Engineer: Which surface does this minibinder cover? The target is an isochorismatase-like domain-containing protein, and these are the sequences.

Target: MSPNGTVLSFDAKPYAFSFPLEHTALLIIDMQRDFLLTKGFGEIQGGNLEAVQASIAPTKKLLEACRGADMTVFHTREGHKPDLSDCPSSKLIRQEAAPGNTQHKLVIGDKGDLGRLLTRGEYGHNIIDELKPLPGEVVIDKPGKGSF

Starting binder: MIEFEVESVEEVADAILKKLKELGIDPTLRSYPSKLGGMSFAELRSRYEVILAVDPDSGGVKVYVRDDDDDD

In silico complex, binder last:
Amino acid sequence: MSPNGTVLSFDAKPYAFSFPLEHTALLIIDMQRDFLLTKGFGEIQGGNLEAVQASIAPTKKLLEACRGADMTVFHTREGHKPDLSDCPSSKLIRQEAAPGNTQHKLVIGDKGDLGRLLTRGEYGHNIIDELKPLPGEVVIDKPGKGSF
Amino acid sequence: MIEFEVESVEEVADAILKKLKELGIDPTLRSYPSKLGGMSFAELRSRYEVILAVDPDSGGVKVYVRDDDDDD
Repeated sequence: MSPNGTVLSFDAKPYAFSFPLEHTALLIIDMQRDFLLTKGFGEIQGGNLEAVQASIAPTKKLLEACRGADMTVFHTREGHKPDLSDCPSSKLIRQEAAPGNTQHKLVIGDKGDLGRLLTRGEYGHNIIDELKPLPGEVVIDKPGKGSF
Repeated sequence: MIEFEVESVEEVADAILKKLKELGIDPTLRSYPSKLGGMSFAELRSRYEVILAVDPDSGGVKVYVRDDDDDD
């Protein structure tokens, strides 16, 4: 039996929401090694690694459920071209000046333990193995925190 | 675009899995044929009425519903 034509309902803010599976896509945003692994860009910039890592198992469960429902899945990755031509200099200045003001923090494009930080083609730019995209799933690269 | 939020990612996953069980569908046996080539965010928004979004920073699922006025 096909799940097409199926409508799911669940509690949501501001109120209960229903959606038809065949007209719904799953979007997994920036689940990259640079954000989720130790010594990645996120941790270097002072992020809470434990908090973001807690999202992995629930997201994997949702991803597998959506794949089982034959839903379309999209993944995004934040990252810049190797020559940083798409990275505003003001962005690099803000990263260098982030909390810990006098520190020599690594910024986008600098070499870290996972390769050049948030740079396309590097090990750290890719999505973590637990959420590895399957053939037929779309991967969208974007230079900033992508939204609609 | 209209936004909703479900506070639990697992709750959404469980609801989907429960419906699949009711339909007699085993999610571990399904194949994933290629459906789409490369797609921009604009194409994503125009093709799907609803987008379920998760990111590493939130504890839940953000639900975006396409607004008829988005093309203006």

Analyst: A broad, largely hydrophobic one. The binder's first helix lies against the target's helix around L62, and its second strand pairs with the target's strand around L27. Every structure and binding change here comes from a computer prediction, not a measurement.

Engineer: Take the starting binder as the reference. In its first helix, A13 touches target K61 and L62, and L20 touches G68 and A69; strand residue Y64 meets F148. Is binding preserved in A13P/L20Y/Y64Q?

Analyst: No, predicted binding falls sharply. The binder shifts, with P13 now against target F10, A12 and Y15, and Y20 against F19. Proline may disrupt the helix, though the mutations aren't tested separately.

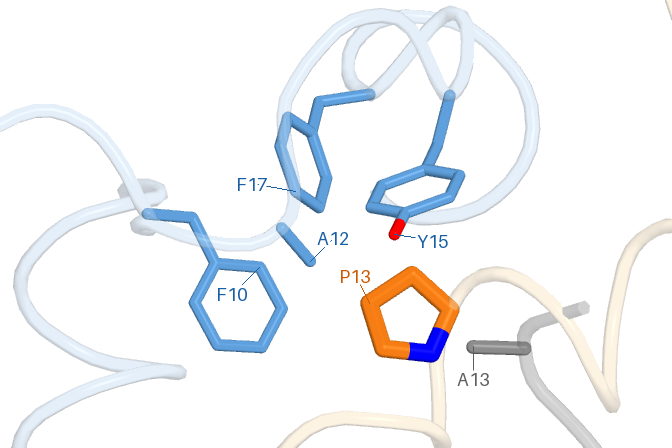
A13P with the old binder overlaid on the new pose, showing the old side chain in gray, the new in orange and target F10, A12, Y15 and F17 in blue. Throughout, dashed lines are the polar contacts of just the one model drawn; the description keeps to bonds found in a majority of the models.

Engineer: Binder F4 covers target A12 through Y15 plus F17, Y32 touches L134, Y48 hydrogen-bonds to T72, and V54 meets I28. Should F4R/Y32D/Y48V/V54M bind worse?

Analyst: Yes, worse in the prediction. M54 reaches target T59 and L62, but R4 and D32 find no stable partners, and V48 keeps only A25. Removing three aromatic rings probably sacrifices too much packing.

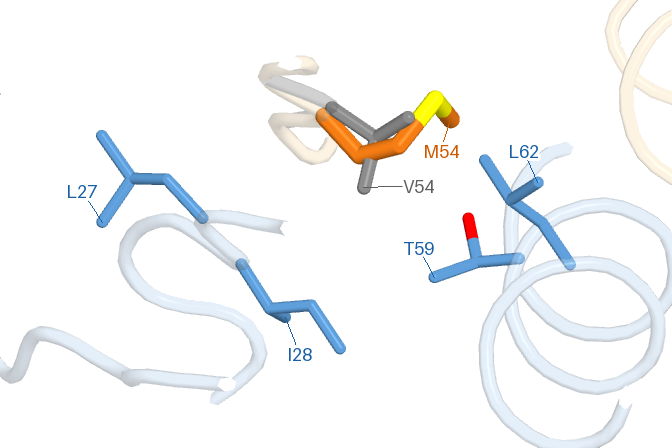
V54M with target L27, I28, T59 and L62.

Engineer: Binder E5 and L52 pair with the target's backbone, L52 also touching F19 and T24, while loop residues R30 and G37 only graze the target. With E5D/R30Y/G37A/L52M, should we expect improvement?

Analyst: No, expect no meaningful change. The backbone bonds survive, and flexible, nonpolar methionine keeps leucine's partners, so it seems a fair substitute.

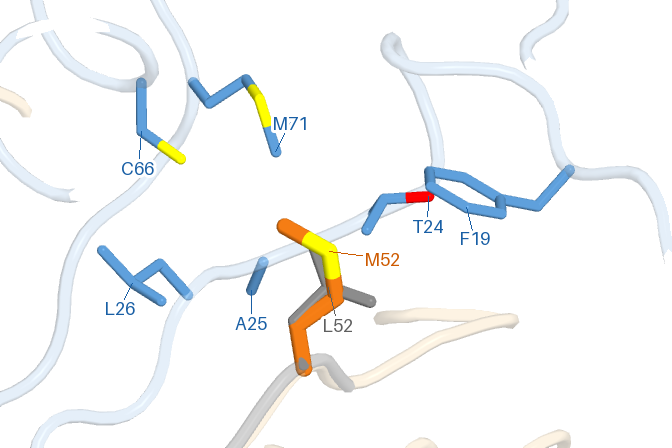
L52M with target F19, T24, A25 and L26.

Engineer: Binder K19 lies against target T6 and L8, R45 against F148, D55 against I29, and P56 against M31 and V52. Is binding enhanced by K19F/R45S/D55N/P56V?

Analyst: No, it's predicted to diminish. V56 adds target L36, but S45 lets go of F148 and F19 trades L8 for L21. Lost packing, or a loop loosened without proline, could be responsible.

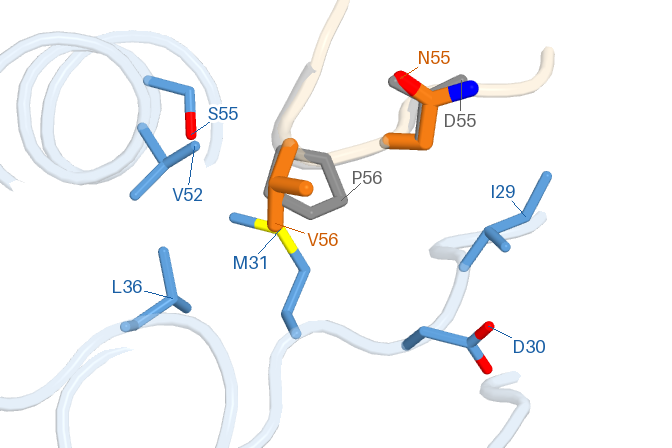
P56V and D55N with target I29, M31, L36 and V52.

Engineer: Binder helix residue V12 touches target F10 and L62, loop residue S34 brushes G136, and strand residue I51 meets L27 and F148. True or false: V12A/S34K/I51V changes binding very little.

Analyst: False; predicted binding improves, and this becomes the reference. A12 gives up target L62, V51 keeps both partners, and K34 stays peripheral. Binder I16 and L52 now reach target F10, so smaller side chains may allow closer seating.

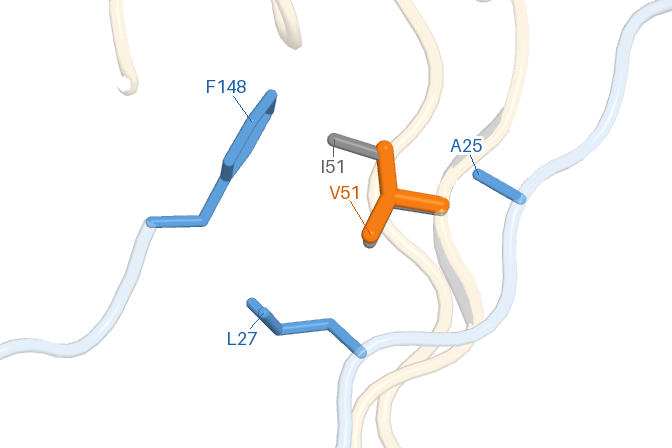
I51V with target A25, L27 and F148.

Engineer: Binder F4 still covers the target around P14, V9 touches P58 and L62, E49 has a backbone bond to H23, and D57 skims V52. Is binding preserved in F4L/V9I/E49P/D57Y?

Analyst: Preserved and improved, by prediction, so all four join the reference. L4 and I9 keep most contacts, P49 loses the backbone bond, and Y57 settles against target V52. That added nonpolar contact may help, but no mutation can be credited alone.

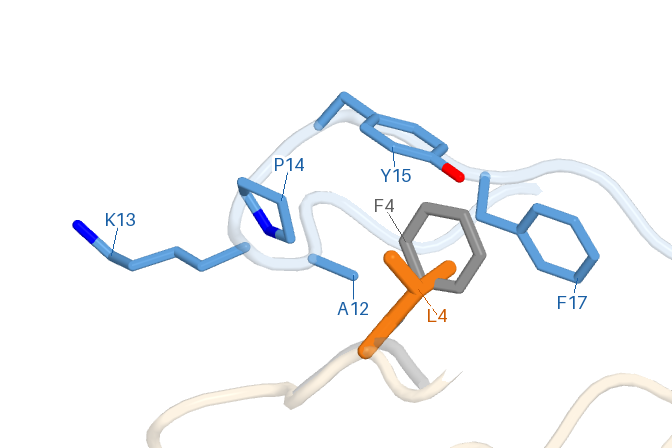
F4L with target K13, P14, Y15 and F17.

Engineer: Along the first helix, binder D14 forms a salt bridge with target K61, A15 touches F10, and I16 meets L8, F10 and A65. Should D14N/A15V/I16V bind worse?

Analyst: No, it's predicted to match the reference, which stays. N14 hydrogen-bonds to target K61, V15 keeps F10, and V16 touches A65 and C66. Modest swaps appear tolerable here.

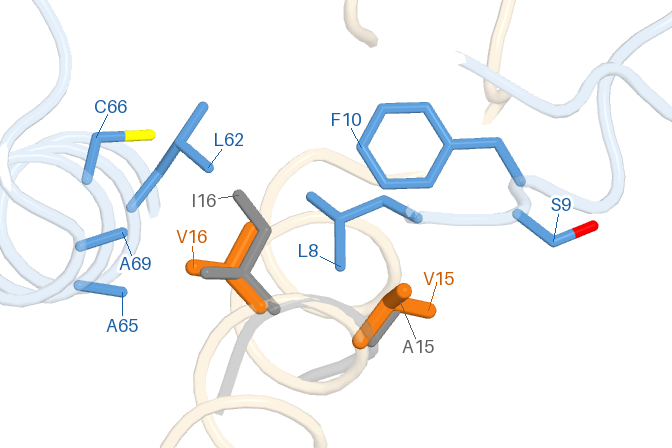
I16V and A15V with target L8, F10, A65 and C66.

Engineer: Binder I9 sits on target P58 and L62, L17 on K61 and A65, and P56 on M31 and V52. If we introduced I9W/L17W/P56W, should the binder improve?

Analyst: No, expect a steep decline. W56 gains contacts, including target F35 and L36, but W9 loses L62, W17 loses K61, and binder E10's salt bridge to K61 breaks. The bulky rings probably unseat the helix.

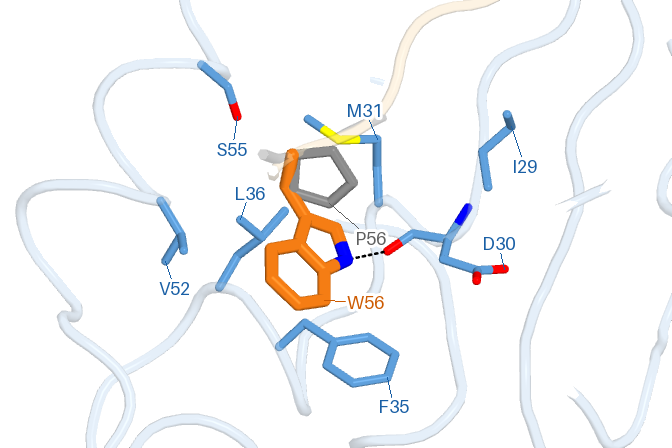
P56W with target D30, M31, F35, L36 and V52.

Engineer: In the binder's loops, R30 bonds to the backbone of target M1 and G68, Y32 touches R67 and L134, L36 meets T72, and P49 meets H23. Is binding enhanced by R30T/Y32H/L36M/P49E?

Analyst: No, it's computed as essentially unaltered. T30 keeps target G68, H32 only grazes L134, M36 adds V138, and E49 restores the backbone bond. These loops seem forgiving, or gains offset losses.

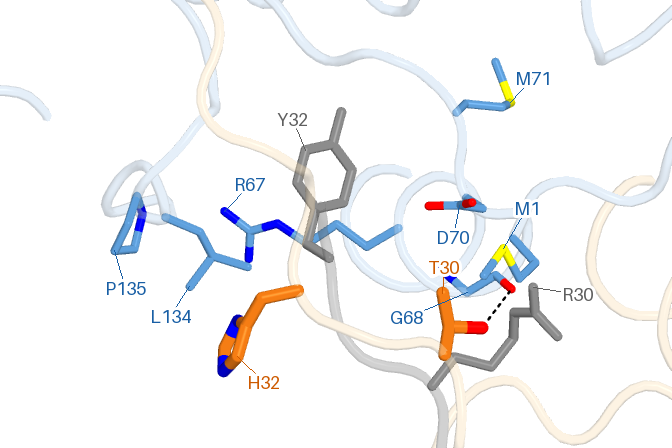
Y32H and R30T with target M1, R67, G68 and L134.

Engineer: Binder I9 touches target P58 and L62, A12 touches F10, and second-helix F41 meets L27, T76, I140, K142 and F148. True or false: I9V/A12V/F41M changes binding very little.

Analyst: True, as modelled. V9 keeps its partners, V12 regains target L62, and M41 touches I140, S147 and F148. With two earlier mutations reversed here, neither looks indispensable.

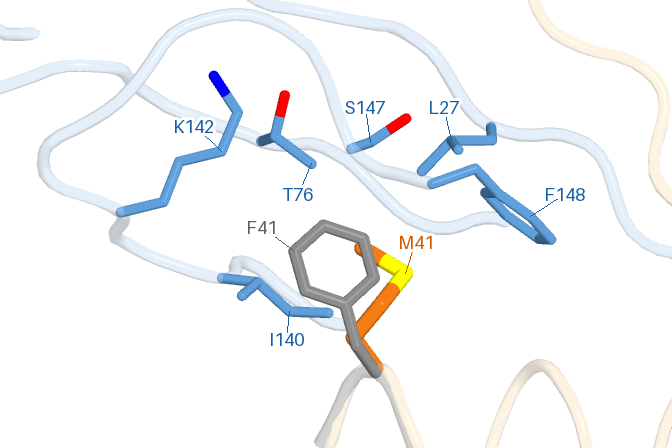
F41M with target L27, T76, I140 and F148.

Engineer: Binder loop residue E7 forms a salt bridge with target K13, A12 rests on F10, and Y32 on R67 and L134. Is binding preserved in E7S/A12K/Y32F?

Analyst: No, it's greatly reduced in the prediction. S7 and F32 lose contact, and K12 sits against target F10. Since H32 also makes little contact yet is tolerated, I suspect the lost salt bridge or the charge beside a hydrophobic ring.

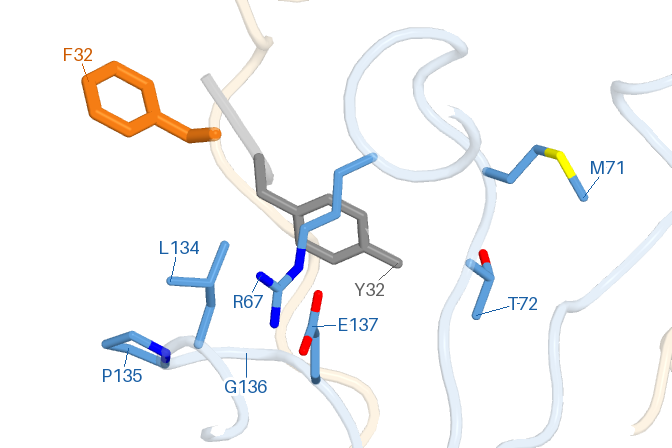
Y32F with target R67, L134 and P135.

Engineer: Binder A13 faces target K61 and L62, A15 faces F10, L23 touches T6, and V51 meets L27 and F148. Should A13Q/A15Y/L23Y/V51M bind worse?

Analyst: Yes, predicted binding is far worse. Y15 adds a bond to target D11's backbone, but M51 trades L27 for F74, and binder E10 loses K61. Q13 and Y23 keep their partners. Larger side chains may crowd the helix.

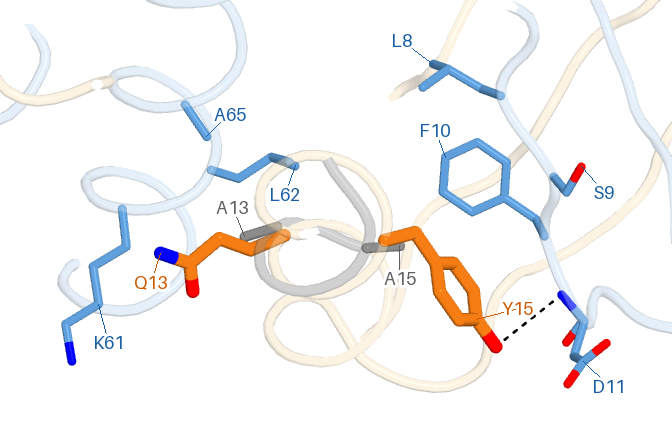
A13Q and A15Y with target F10, D11, K61 and L62.

Engineer: Besides A13 against target K61 and L62, binder loop residues P27 and K34 sit loosely near G68 and G136, respectively. With A13V/P27L/K34Y, should we expect improvement?

Analyst: No, expect a decline. V13 keeps its partners and L27 meets target G68, but binder E10 and D14 both lose their salt bridges to K61. Every replacement of A13 so far accompanies a drop, suggesting little room there.

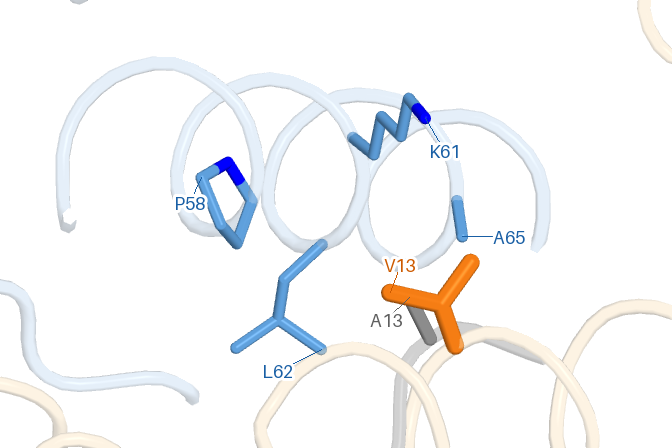
A13V with target P58, K61, L62 and A65.

Engineer: Binder V6 touches target F10 and A12, E10 pairs with K61, L52 meets F10, F19 and T24, and Y57 meets V52. Is binding enhanced by V6Q/E10Y/L52H/Y57F?

Analyst: No, diminished, according to the prediction. Q6 and H52 keep their partners and F57 adds target F35, but Y10 cannot form the salt bridge. Polar groups against target F10 may also cost something.

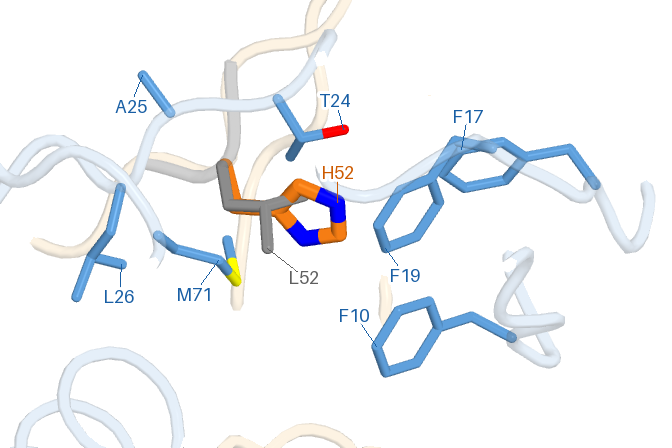
L52H with target F10, F19, T24 and A25.

Engineer: Binder I16 and L52 both touch target F10, while Y48 lies on F74 and hydrogen-bonds to T72. True or false: I16R/Y48F/L52I changes binding very little.

Analyst: False; predicted binding deteriorates badly. R16 and I52 both leave target F10, I52 also leaves F19, and F48 lacks the hydroxyl for T72. Arginine likely suits this nonpolar patch poorly, and isoleucine's early branch may limit its reach.

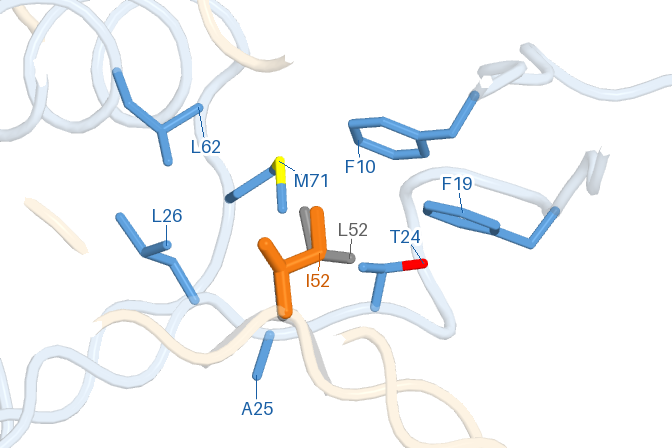
L52I with target F10, F19, T24 and L26.

Engineer: Binder L4 covers target K13, P14, Y15 and F17, L20 touches G68 and A69, and S31 has no stable partner. Is binding preserved in L4Y/L20W/S31K?

Analyst: No, predicted binding is reduced. Y4 adds a hydrogen bond to target Y15, W20 loses A69, and K31 remains unengaged. Bulk at position 20 may hurt, but the contacts don't clearly explain this.

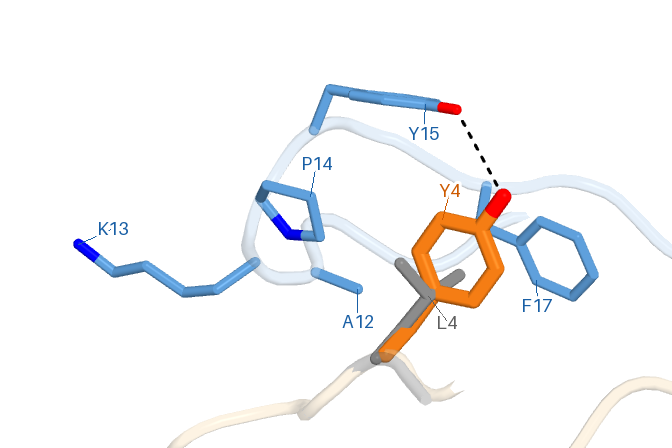
L4Y with target K13, P14, Y15 and F17.

Engineer: Which design comes out best, and what does this target want?

Analyst: The predictions rank highest the one combining V12A/S34K/I51V with F4L/V9I/E49P/D57Y, and its modelled interface is confident.

Final binder: MIELEVESIEEAADAILKKLKELGIDPTLRSYPKKLGGMSFAELRSRYPVVLAVDPYSGGVKVYVRDDDDDD

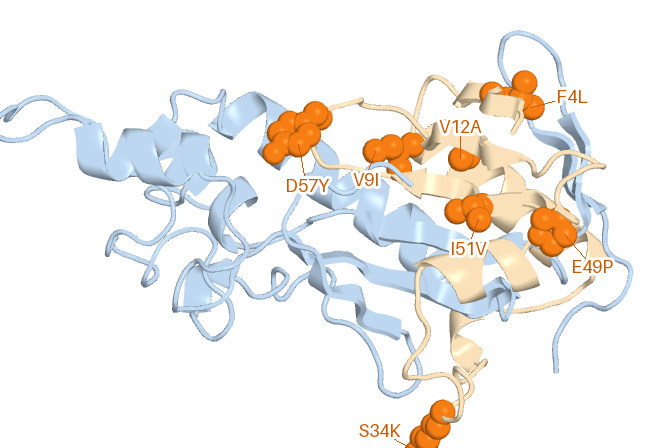
The final complex, with the target pale blue, the binder pale orange and side chains that differ from the start as orange spheres.

Analyst: Because mutations come in groups, single-position preferences are inferences. The predictions favor a compact, nonpolar helix face against target F10, L62 and A65: alanine at binder position 13, alanine or valine at 12 and 15, and isoleucine or valine at 9 and 16. Binder E7 and E10 supply acidic partners for target K13 and K61.

They also favor keeping the strand pairing from binder V50 to V54, with valine at 51 and leucine or methionine at 52. Leucine suits position 4, phenylalanine or methionine 41, tyrosine 48 and 57, and proline 56. Avoid proline within the first helix, large rings at 9, 17 or 20, and charged or polar side chains against target F10.